# Reading a nanobody interface with the toxin CcdB

An arginine stands out on a loop of the bacterial toxin CcdB, a positive charge among valine, leucine and proline neighbours. That loop is part of the site targeted by this series of nanobody mutants. All structures and binding changes here are a computer model's predictions, not laboratory observations.

Target sequence: MTQFDACVNPQPGSRQFIPCVLDVQSALTDQLGTRLVVPLSRVGVKQVRLPTKLCPVLEVVGEPLVLMPHLAAPMPVRLLKQPVGSLASRAAEITSAMDEVLSGF

Starting binder: QLQLVESGGGLVQPGGSLRLSCAASGFTSSNLYDAWVRQPHGKGLEYIATINSAGTKTWYSDSVKGRFTISRDNAKNTLYLQMNSLKPEDTAMYYCARLDIEDGDIQDIYKGQGTQVTVSS

Predicted starting complex, target first:
């Protein structure tokens, strides 16, 4: 797993709505044994309006998924066994969304 | 003014079929993803299916793949769910939802009041 890799959500109970998690952790913390991941959610999760800057829609293997940075959580690296692709091409959008959660900008 | 209204639910025997409709009004965006979700009584939401705005790409949960078909008629601004080979486990309140990804500062996800489907002998 490297930064901006998408991986199958290892938690089976939430996988139907959150098929993937996105690794947003920098290389400087690779030795910690955990990764900070952000859920990538399907359409139809109960939501009111969400700002597009906070929760951009990203395609993962052709499927549109909504990034949810406000639900970021640590996950043990050993659970991130099924990578499905990289979103490094969208790094600026992802980083901006994470900044929105942390600083409100 | 932005509205999704589900209809077509009812009581049906196991193995039967129903077609649900979701009428949309007040939307001006052409960049939409529409979905069906359901909620069995006393349980959390379950994902069913998604369709893109053109109606050319679809995604299904494993529990309904092969039995349910999501479609849309853009001339009528209506989303459909054709449900075949219904099982008692399909008993739930069914909702349509819409993701609007048009340019702007606001991403909208809407859900109507739902339509009840009961599969029972």
């Amino acid at each position: 797993m490297t930064q901006f890799d998408a991986c199958v959500n290892p938690q089976p109970g939430s996988r139907q709505f959150i098929p993937c998690v996105l690794d947003v952790q920098s290389a400087l913390t690779d030795q910690l044994g955990t990764r900070l991941v952000v859920p990538l959610s399907r359409v139809g999760v109960k939501q009111v309006r969400l700002p597009t800057k906070l929760c951009p829609v990203l395609e993962v293997v052709g499927e549109p998924l909504v990034l949810m940075p406000h639900l970021a959580a640590p996950m043990p690296v050993r659970l991130l066994k099924q990578p499905v692709g990289s979103l490094a091409s969208r790094a600026a959008e992802i980083t901006s969304a994470m900044d929105e959660v942390l600083s409100g900008f | 003014q932005l509205q999704l209204v589900e209809s077509g639910g009812g009581l049906v025997q196991p193995g039967g079929s129903l077609r649900l409709s979701c009428a949309a009004s007040g939307f001006t965006s052409s960049n939409l993803y529409d979905a069906w979700v359901r909620q069995p009584h006393g349980k959390g939401l379950e994902y069913i299916a998604t369709i893109n705005s053109a109606g050319t790409k679809t995604w299904y949960s494993d529990s309904v793949k092969g039995r349910f078909t999501i479609s849309r008629d853009n001339a009528k601004n209506t989303l459909y769910l054709q449900m075949n080979s219904l099982k008692p486990e399909d008993t739930a309140m069914y909702y349509c939802a819409r993701l609007d990804i048009e340019d702007g500062d606001i991403q909208d996800i809407y859900k109507g009041q739902g339509t009840q489907v009961t599969v029972s002998s």

Residues are numbered sequentially along each chain, not by an antibody scheme. Each mutant is built on and compared with the best design so far, the incumbent.

## 1. W59Q

Problem: Binder Trp59 rests against target Glu63 and Pro64. Is W59Q good or bad for predicted binding?

Solution: Very bad. The mutant cannot be placed reliably on the target, perhaps because glutamine lacks the broad ring that covers the proline.

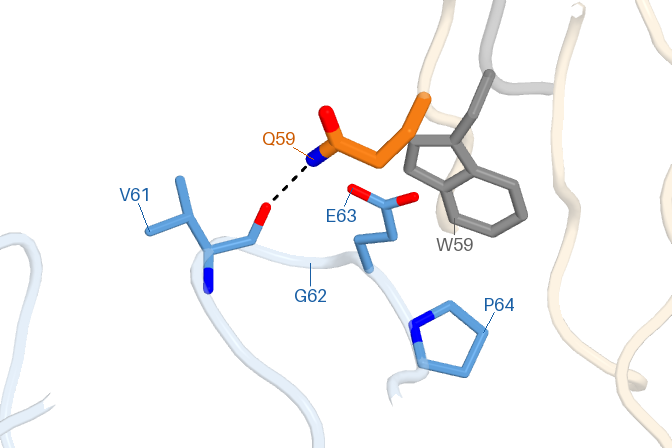
W59Q, with the old side chain gray, the new one orange and target Val61 to Pro64 blue. Only one of the repeated predictions is pictured each time, with dashes for its possible hydrogen bonds; the text counts only contacts that most of the models share.

## 2. A35L

Problem: Binder Ala35 touches target Val43. Does A35L enhance predicted binding?

Solution: No, it is greatly diminished. No convincing complex emerges, and a plausible reason is that leucine crowds a space suited to a methyl group.

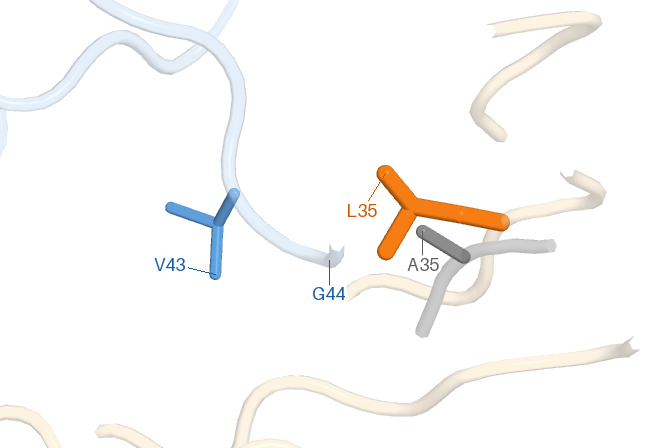
A35L beside target Val43 and Gly44.

## 3. I106Y

Problem: Binder Ile106 lies against target Arg49. What impact does I106Y have on modelled binding strength?

Solution: It increases, and this mutant becomes the incumbent. Tyr106 spans target Arg49, Leu50 and Pro51, and its backbone hydrogen-bonds to Thr52. Elsewhere, binder Val37, Leu45 and Tyr95 gain contact with target Val45. The flat ring probably covers the loop better than isoleucine can.

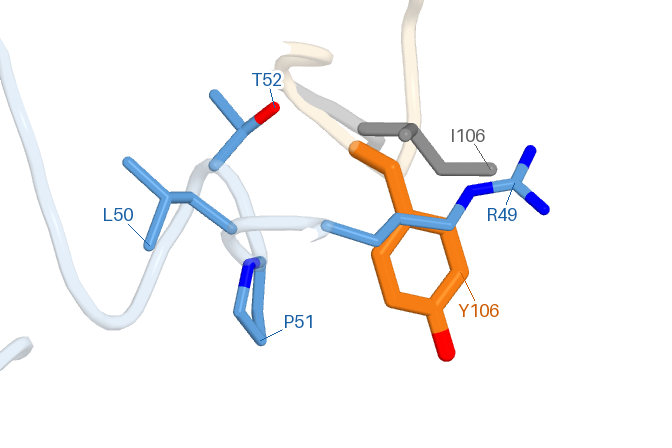
I106Y beside target Arg49, Leu50, Pro51 and Thr52.

## 4. Y106D

Problem: Binder Tyr106 now covers target Arg49 to Pro51. Which way does predicted affinity move with Y106D?

Solution: Downward. Asp106 hydrogen-bonds to target Leu50 and Thr52, but binder Asp105 and Gln107 lose their backbone pairing with that stretch. The new bonds apparently cannot make up for this and the missing ring.

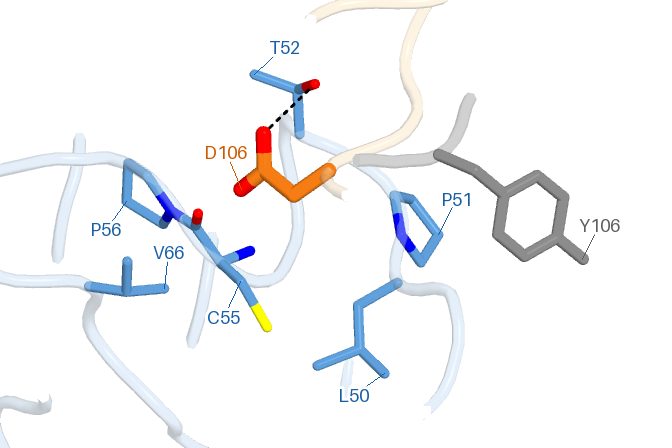
Y106D near target Leu50, Pro51 and Thr52, with the old binder overlaid on the new pose.

## 5. A35W and D103L

Problem: Binder Ala35 touches target Val43, while binder Asp103 grazes target Arg49. Say we make A35W and D103L: gain, loss or no real change in computed binding?

Solution: Loss. Trp35 still meets target Val43 and Leu103 brushes target Thr52, but binder Tyr95 leaves target Val45. Bulk at position 35 is a suspect, though neither edit is isolated.

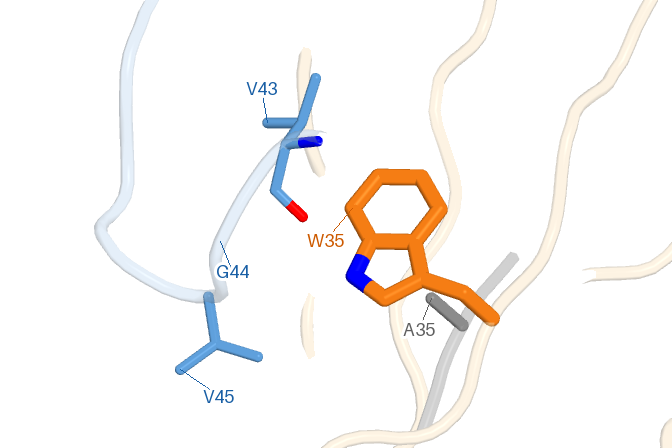
A35W beside target Val43, Gly44 and Val45.

## 6. A35G and D105T

Problem: Binder Ala35 contacts target Val43, and binder Asp105 pairs backbones with target Thr52. With A35G and D105T, is the mutant predicted to bind more strongly or weakly than the incumbent?

Solution: More weakly. Gly35 makes no lasting contact, and Thr105 only skims the target loop, without the backbone bond. Either loss could be responsible.

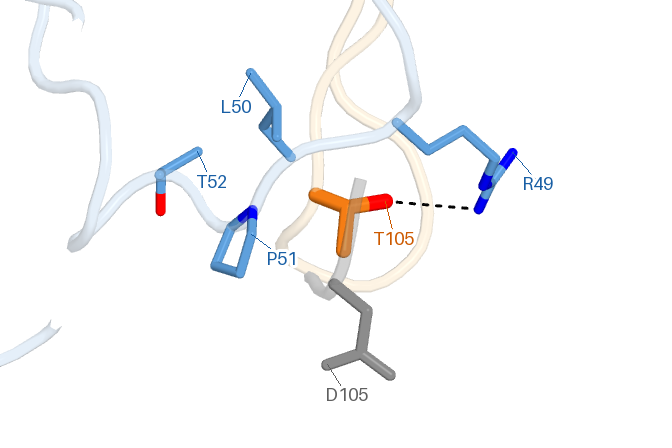
D105T near target Arg49 to Thr52, with the old binder overlaid on the new pose.

## 7. W59M, Y106S and Q107L

Problem: Binder Trp59 covers target Gly62 to Pro64, Tyr106 covers target Arg49 to Pro51, and Gln107 hydrogen-bonds to target Leu50 and Cys55. Are W59M, Y106S and Q107L together good or bad for predicted binding?

Solution: Very bad. The model finds no trustworthy arrangement. Removing two aromatic rings is a likely cause, but the blame cannot be divided.

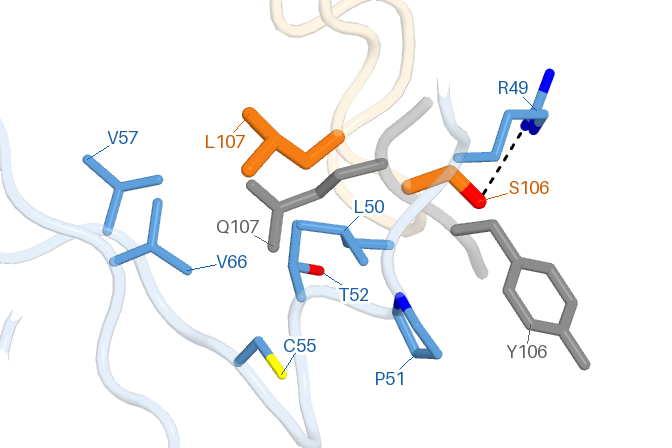
Q107L and Y106S near target Arg49 to Thr52 and Cys55.

## 8. D105G and I109K

Problem: Binder Asp105 and Ile109 pair backbones with target Thr52 and Val48, respectively. Is modelled binding enhanced by D105G with I109K?

Solution: No, diminished. Gly105 keeps its pairing, but Lys109 shifts to target Gly44, Val45 and Lys46, while binder Val37, Leu45 and Tyr95 lose target Val45. The lysine may disturb this nonpolar cluster, though it is not tested alone.

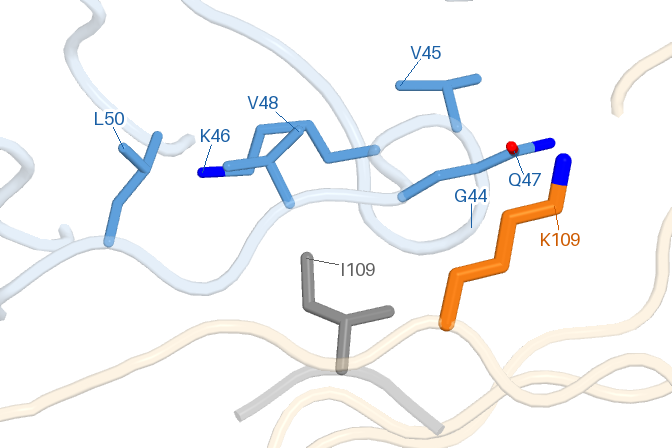
I109K beside target Gly44 to Val48.

## 9. G104D, D105G and D108S

Problem: Binder Gly104 grazes target Thr52, binder Asp105 pairs with that residue's backbone, and binder Asp108 forms a salt bridge with target Arg49. How do G104D, D105G and D108S affect predicted binding strength?

Solution: It increases, and all three edits enter the incumbent. Asp104 takes over the salt bridge, Gly105 keeps the backbone pairing, and Ser108 makes only faint contact. Glycine's flexibility may help the relocated charge reach the arginine, but the credit belongs to the set.

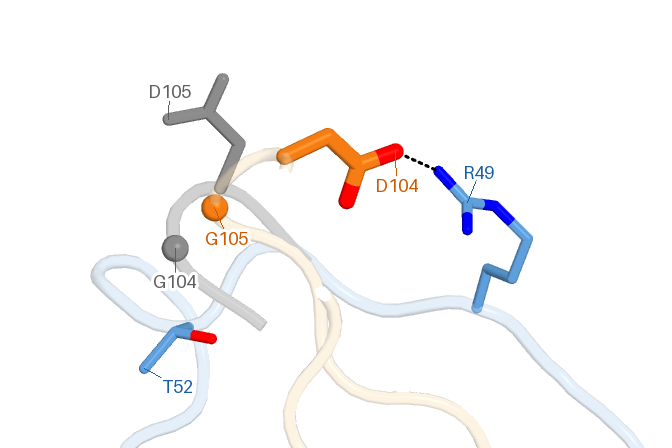
D105G and G104D beside target Arg49 and Thr52.

## 10. W59Y and Y110W

Problem: Binder Trp59 lies across target Gly62 to Pro64, and binder Tyr110 hardly reaches target Gln47. Which way does computed affinity move with W59Y and Y110W?

Solution: Downward. Yet Tyr59 keeps those contacts and adds hydrogen bonds to the target backbone, while Trp110 stays peripheral. Binder Gly105 and Lys111 each lose a hydrogen bond, but the contacts give no clear explanation.

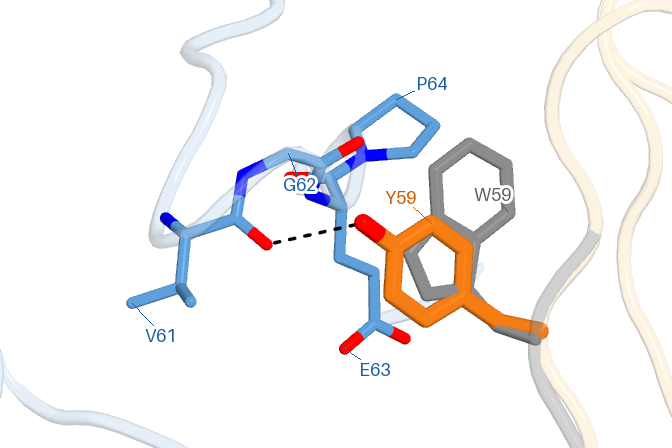
W59Y beside target Gly62, Glu63 and Pro64.

## 11. Q107G

Problem: Binder Gln107 pairs backbones with target Leu50, and its side chain hydrogen-bonds to target Cys55. Say we introduce Q107G: gain, loss or no real change in predicted binding?

Solution: No real change, so the incumbent keeps Gln107. Glycine retains the bond to target Leu50, suggesting that the backbone matters more here than the side chain.

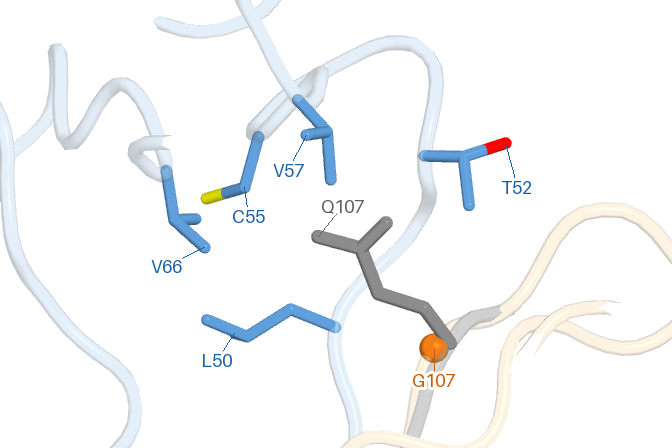
Q107G near target Leu50, Thr52 and Cys55.

## 12. S108F

Problem: Binder Ser108 lightly brushes target Val48 and Arg49. Is the S108F mutant expected to be a stronger or weaker binder than the incumbent?

Solution: Weaker. Phe108 leans on target Arg49, but binder Lys111 loses its backbone hydrogen bond to target Gln47. Accommodating the ring may displace the neighbouring chain.

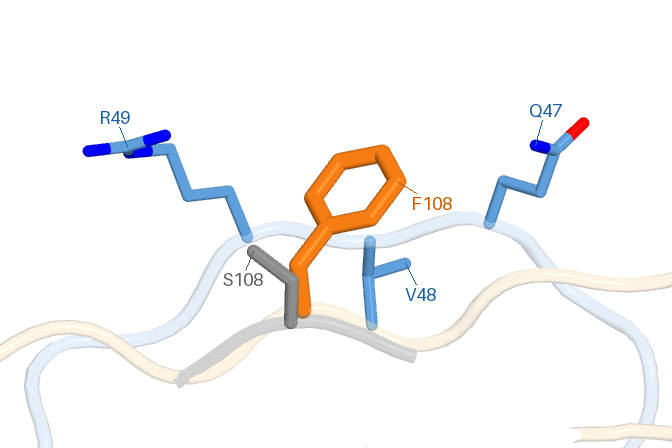
S108F beside target Gln47, Val48 and Arg49.

## 13. L99I and S108D

Problem: Binder Leu99 presses on target Val43, and binder Ser108 skims target Val48 and Arg49. What do L99I and S108D do to modelled binding strength?

Solution: It decreases sharply. Ile99 still touches target Val43 and Asp108 forms a salt bridge with target Arg49, though binder Tyr47 and Ile109 lose some packing. Isoleucine's branching or an excess of nearby acids could hurt, but the contacts do not explain so large a drop.

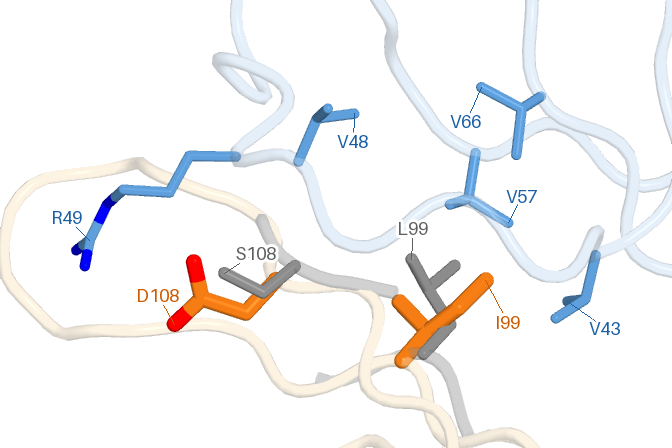
L99I and S108D near target Val43, Val48 and Arg49.

## 14. Y106R

Problem: Binder Tyr106 sits on target Arg49, Leu50 and Pro51. Where does predicted affinity go with Y106R?

Solution: Steeply downward. Arg106 puts a positive charge beside target Arg49, and the binder loses both the Asp104 salt bridge and the Gly105 backbone pairing. Repulsion probably compounds the loss of the ring.

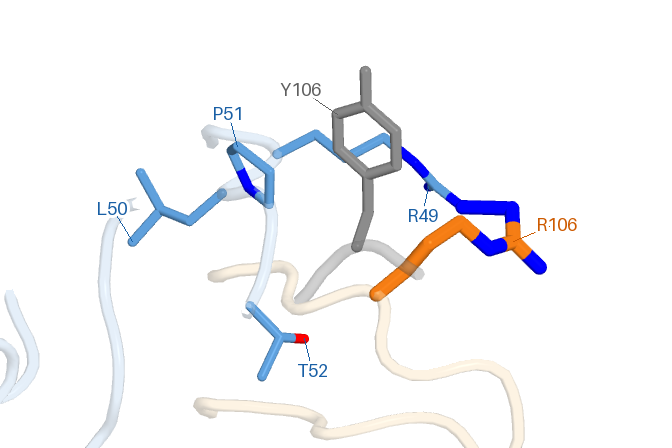
Y106R beside target Arg49 to Thr52.

## 15. L32Y and Y33I

Problem: Binder Leu32 contacts target Val57, and binder Tyr33 contacts target Val43 and Pro64. Suppose we make L32Y and Y33I: gain, loss or no real change in computed binding?

Solution: Gain, and both edits join the incumbent. Tyr32 has no stable target partner, whereas Ile33 reaches target Val43, Val57 and Pro64 together. Binder Ala35 also regains target Val43. Isoleucine plausibly fits this nonpolar patch better, although the edits are only tested as a pair.

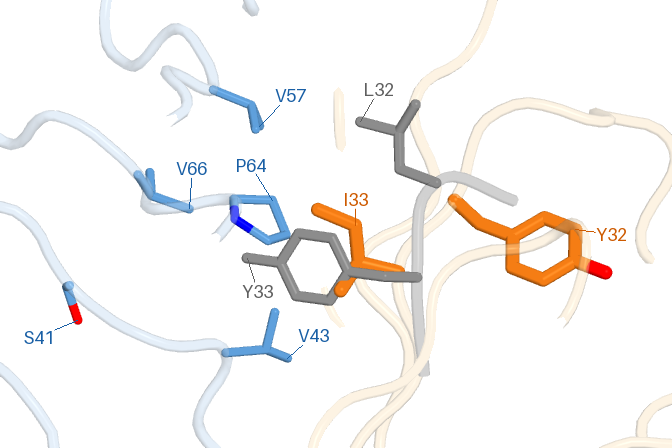
Y33I and L32Y near target Val43, Val57 and Pro64.

## 16. G105T

Problem: Binder Gly105 pairs backbones with target Thr52. Does G105T give a stronger or weaker predicted binder than the incumbent?

Solution: Much weaker. Thr105 keeps the pairing, but binder Asp104 loses its salt bridge and binder Ile33 loses target Val57. A branched residue may restrict a bend that glycine allows.

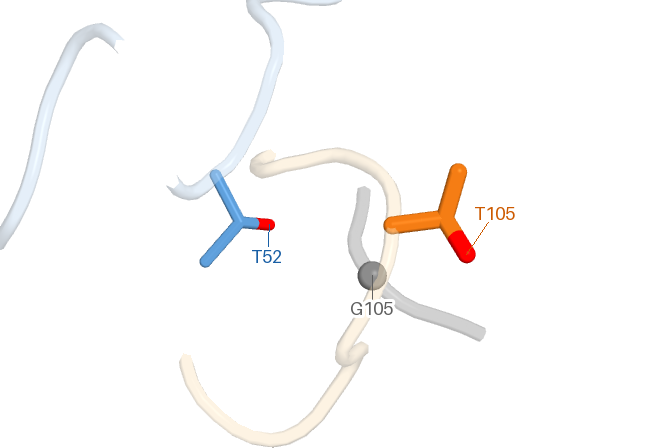
G105T beside target Thr52.

## 17. I101F, Y106L and Q107F

Problem: Binder Ile101 grazes target Thr52 and Val57, Tyr106 covers target Arg49 to Pro51, and Gln107 hydrogen-bonds to target Leu50, Thr52 and Cys55. Are I101F, Y106L and Q107F good or bad for modelled binding?

Solution: Very bad. No dependable complex is predicted, so the cause is uncertain. Two new rings may crowd the binder loop just as it loses its tyrosine.

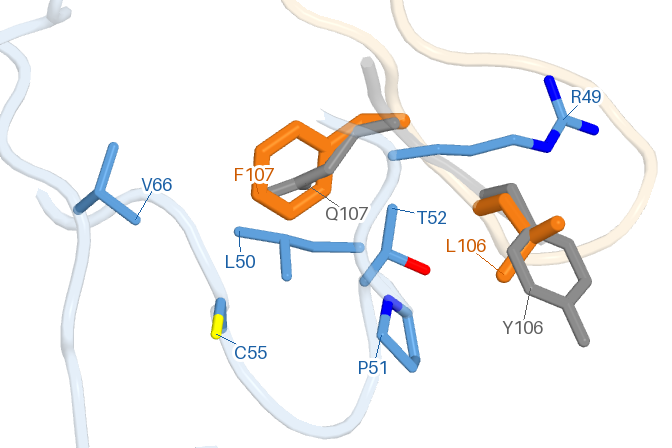
Q107F and Y106L near target Arg49 to Thr52 and Cys55.

## 18. Q107P and Y110W

Problem: Binder Gln107 pairs backbones with target Leu50, while binder Tyr110 just reaches target Gln47. Do Q107P and Y110W enhance predicted binding?

Solution: No, it is greatly diminished. Trp110 settles against target Gln47, but Pro107 makes none of glutamine's hydrogen bonds, and binder Asp104 and Tyr106 lose their hold on target Arg49. Proline lacks a backbone NH, making it the likelier culprit, though Y110W may contribute.

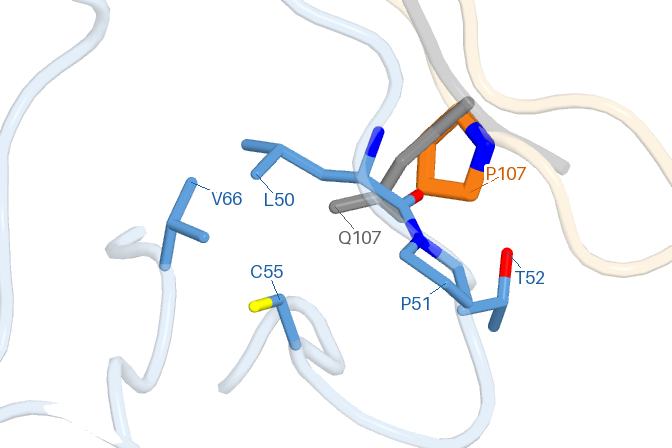
Q107P near target Leu50, Thr52 and Cys55.

## 19. G105H

Problem: Binder Gly105 meets target Thr52 backbone to backbone. What is the impact of G105H on computed binding strength?

Solution: It decreases sharply. His105 keeps the pairing, but binder Asp104 again loses its salt bridge and binder Ile33 loses target Val57. Threonine and histidine causing the same losses suggests that this loop shape favors having no side chain here.

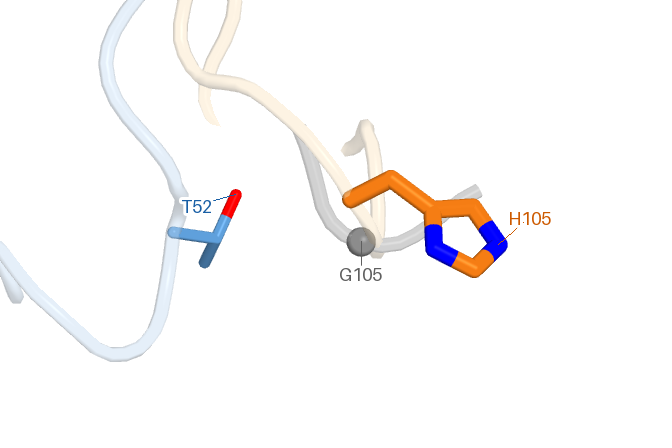
G105H beside target Thr52.

## What the target wants

The best design is mutant 15, carrying L32Y, Y33I, G104D, D105G, I106Y and D108S. It is predicted to bind far better than the start.

Final binder: QLQLVESGGGLVQPGGSLRLSCAASGFTSSNYIDAWVRQPHGKGLEYIATINSAGTKTWYSDSVKGRFTISRDNAKNTLYLQMNSLKPEDTAMYYCARLDIEDDGYQSIYKGQGTQVTVSS

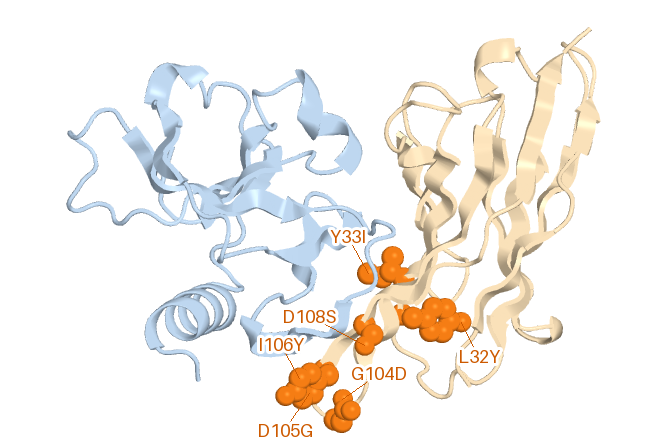
The final complex, with the target pale blue, the binder pale orange and side chains that differ from the start as orange spheres.

The predictions favor a binder loop that pairs its backbone with the target's, joining binder positions 105, 107 and 109 to target Thr52, Leu50 and Val48. Around target Arg49, they favor tyrosine at 106 and the combination of aspartate at 104, glycine at 105 and serine at 108. Binder Glu102 adds a second salt bridge to that arginine in the final model.

The rest of the favored interface is largely nonpolar. Binder Ile33, Ala35 and Leu99 surround target Val43, binder Val37 and Leu45 meet target Phe17 and Val45, and binder Tyr47 also rests on target Phe17. The broad ring of binder Trp59 covers target Gly62 to Pro64.

In the binder, the predictions argue against replacing Trp59, adding bulk at 35, 105 or 108, and placing either charge at 106. On the weaker evidence of combined edits, they also discourage proline at 107 and lysine at 109.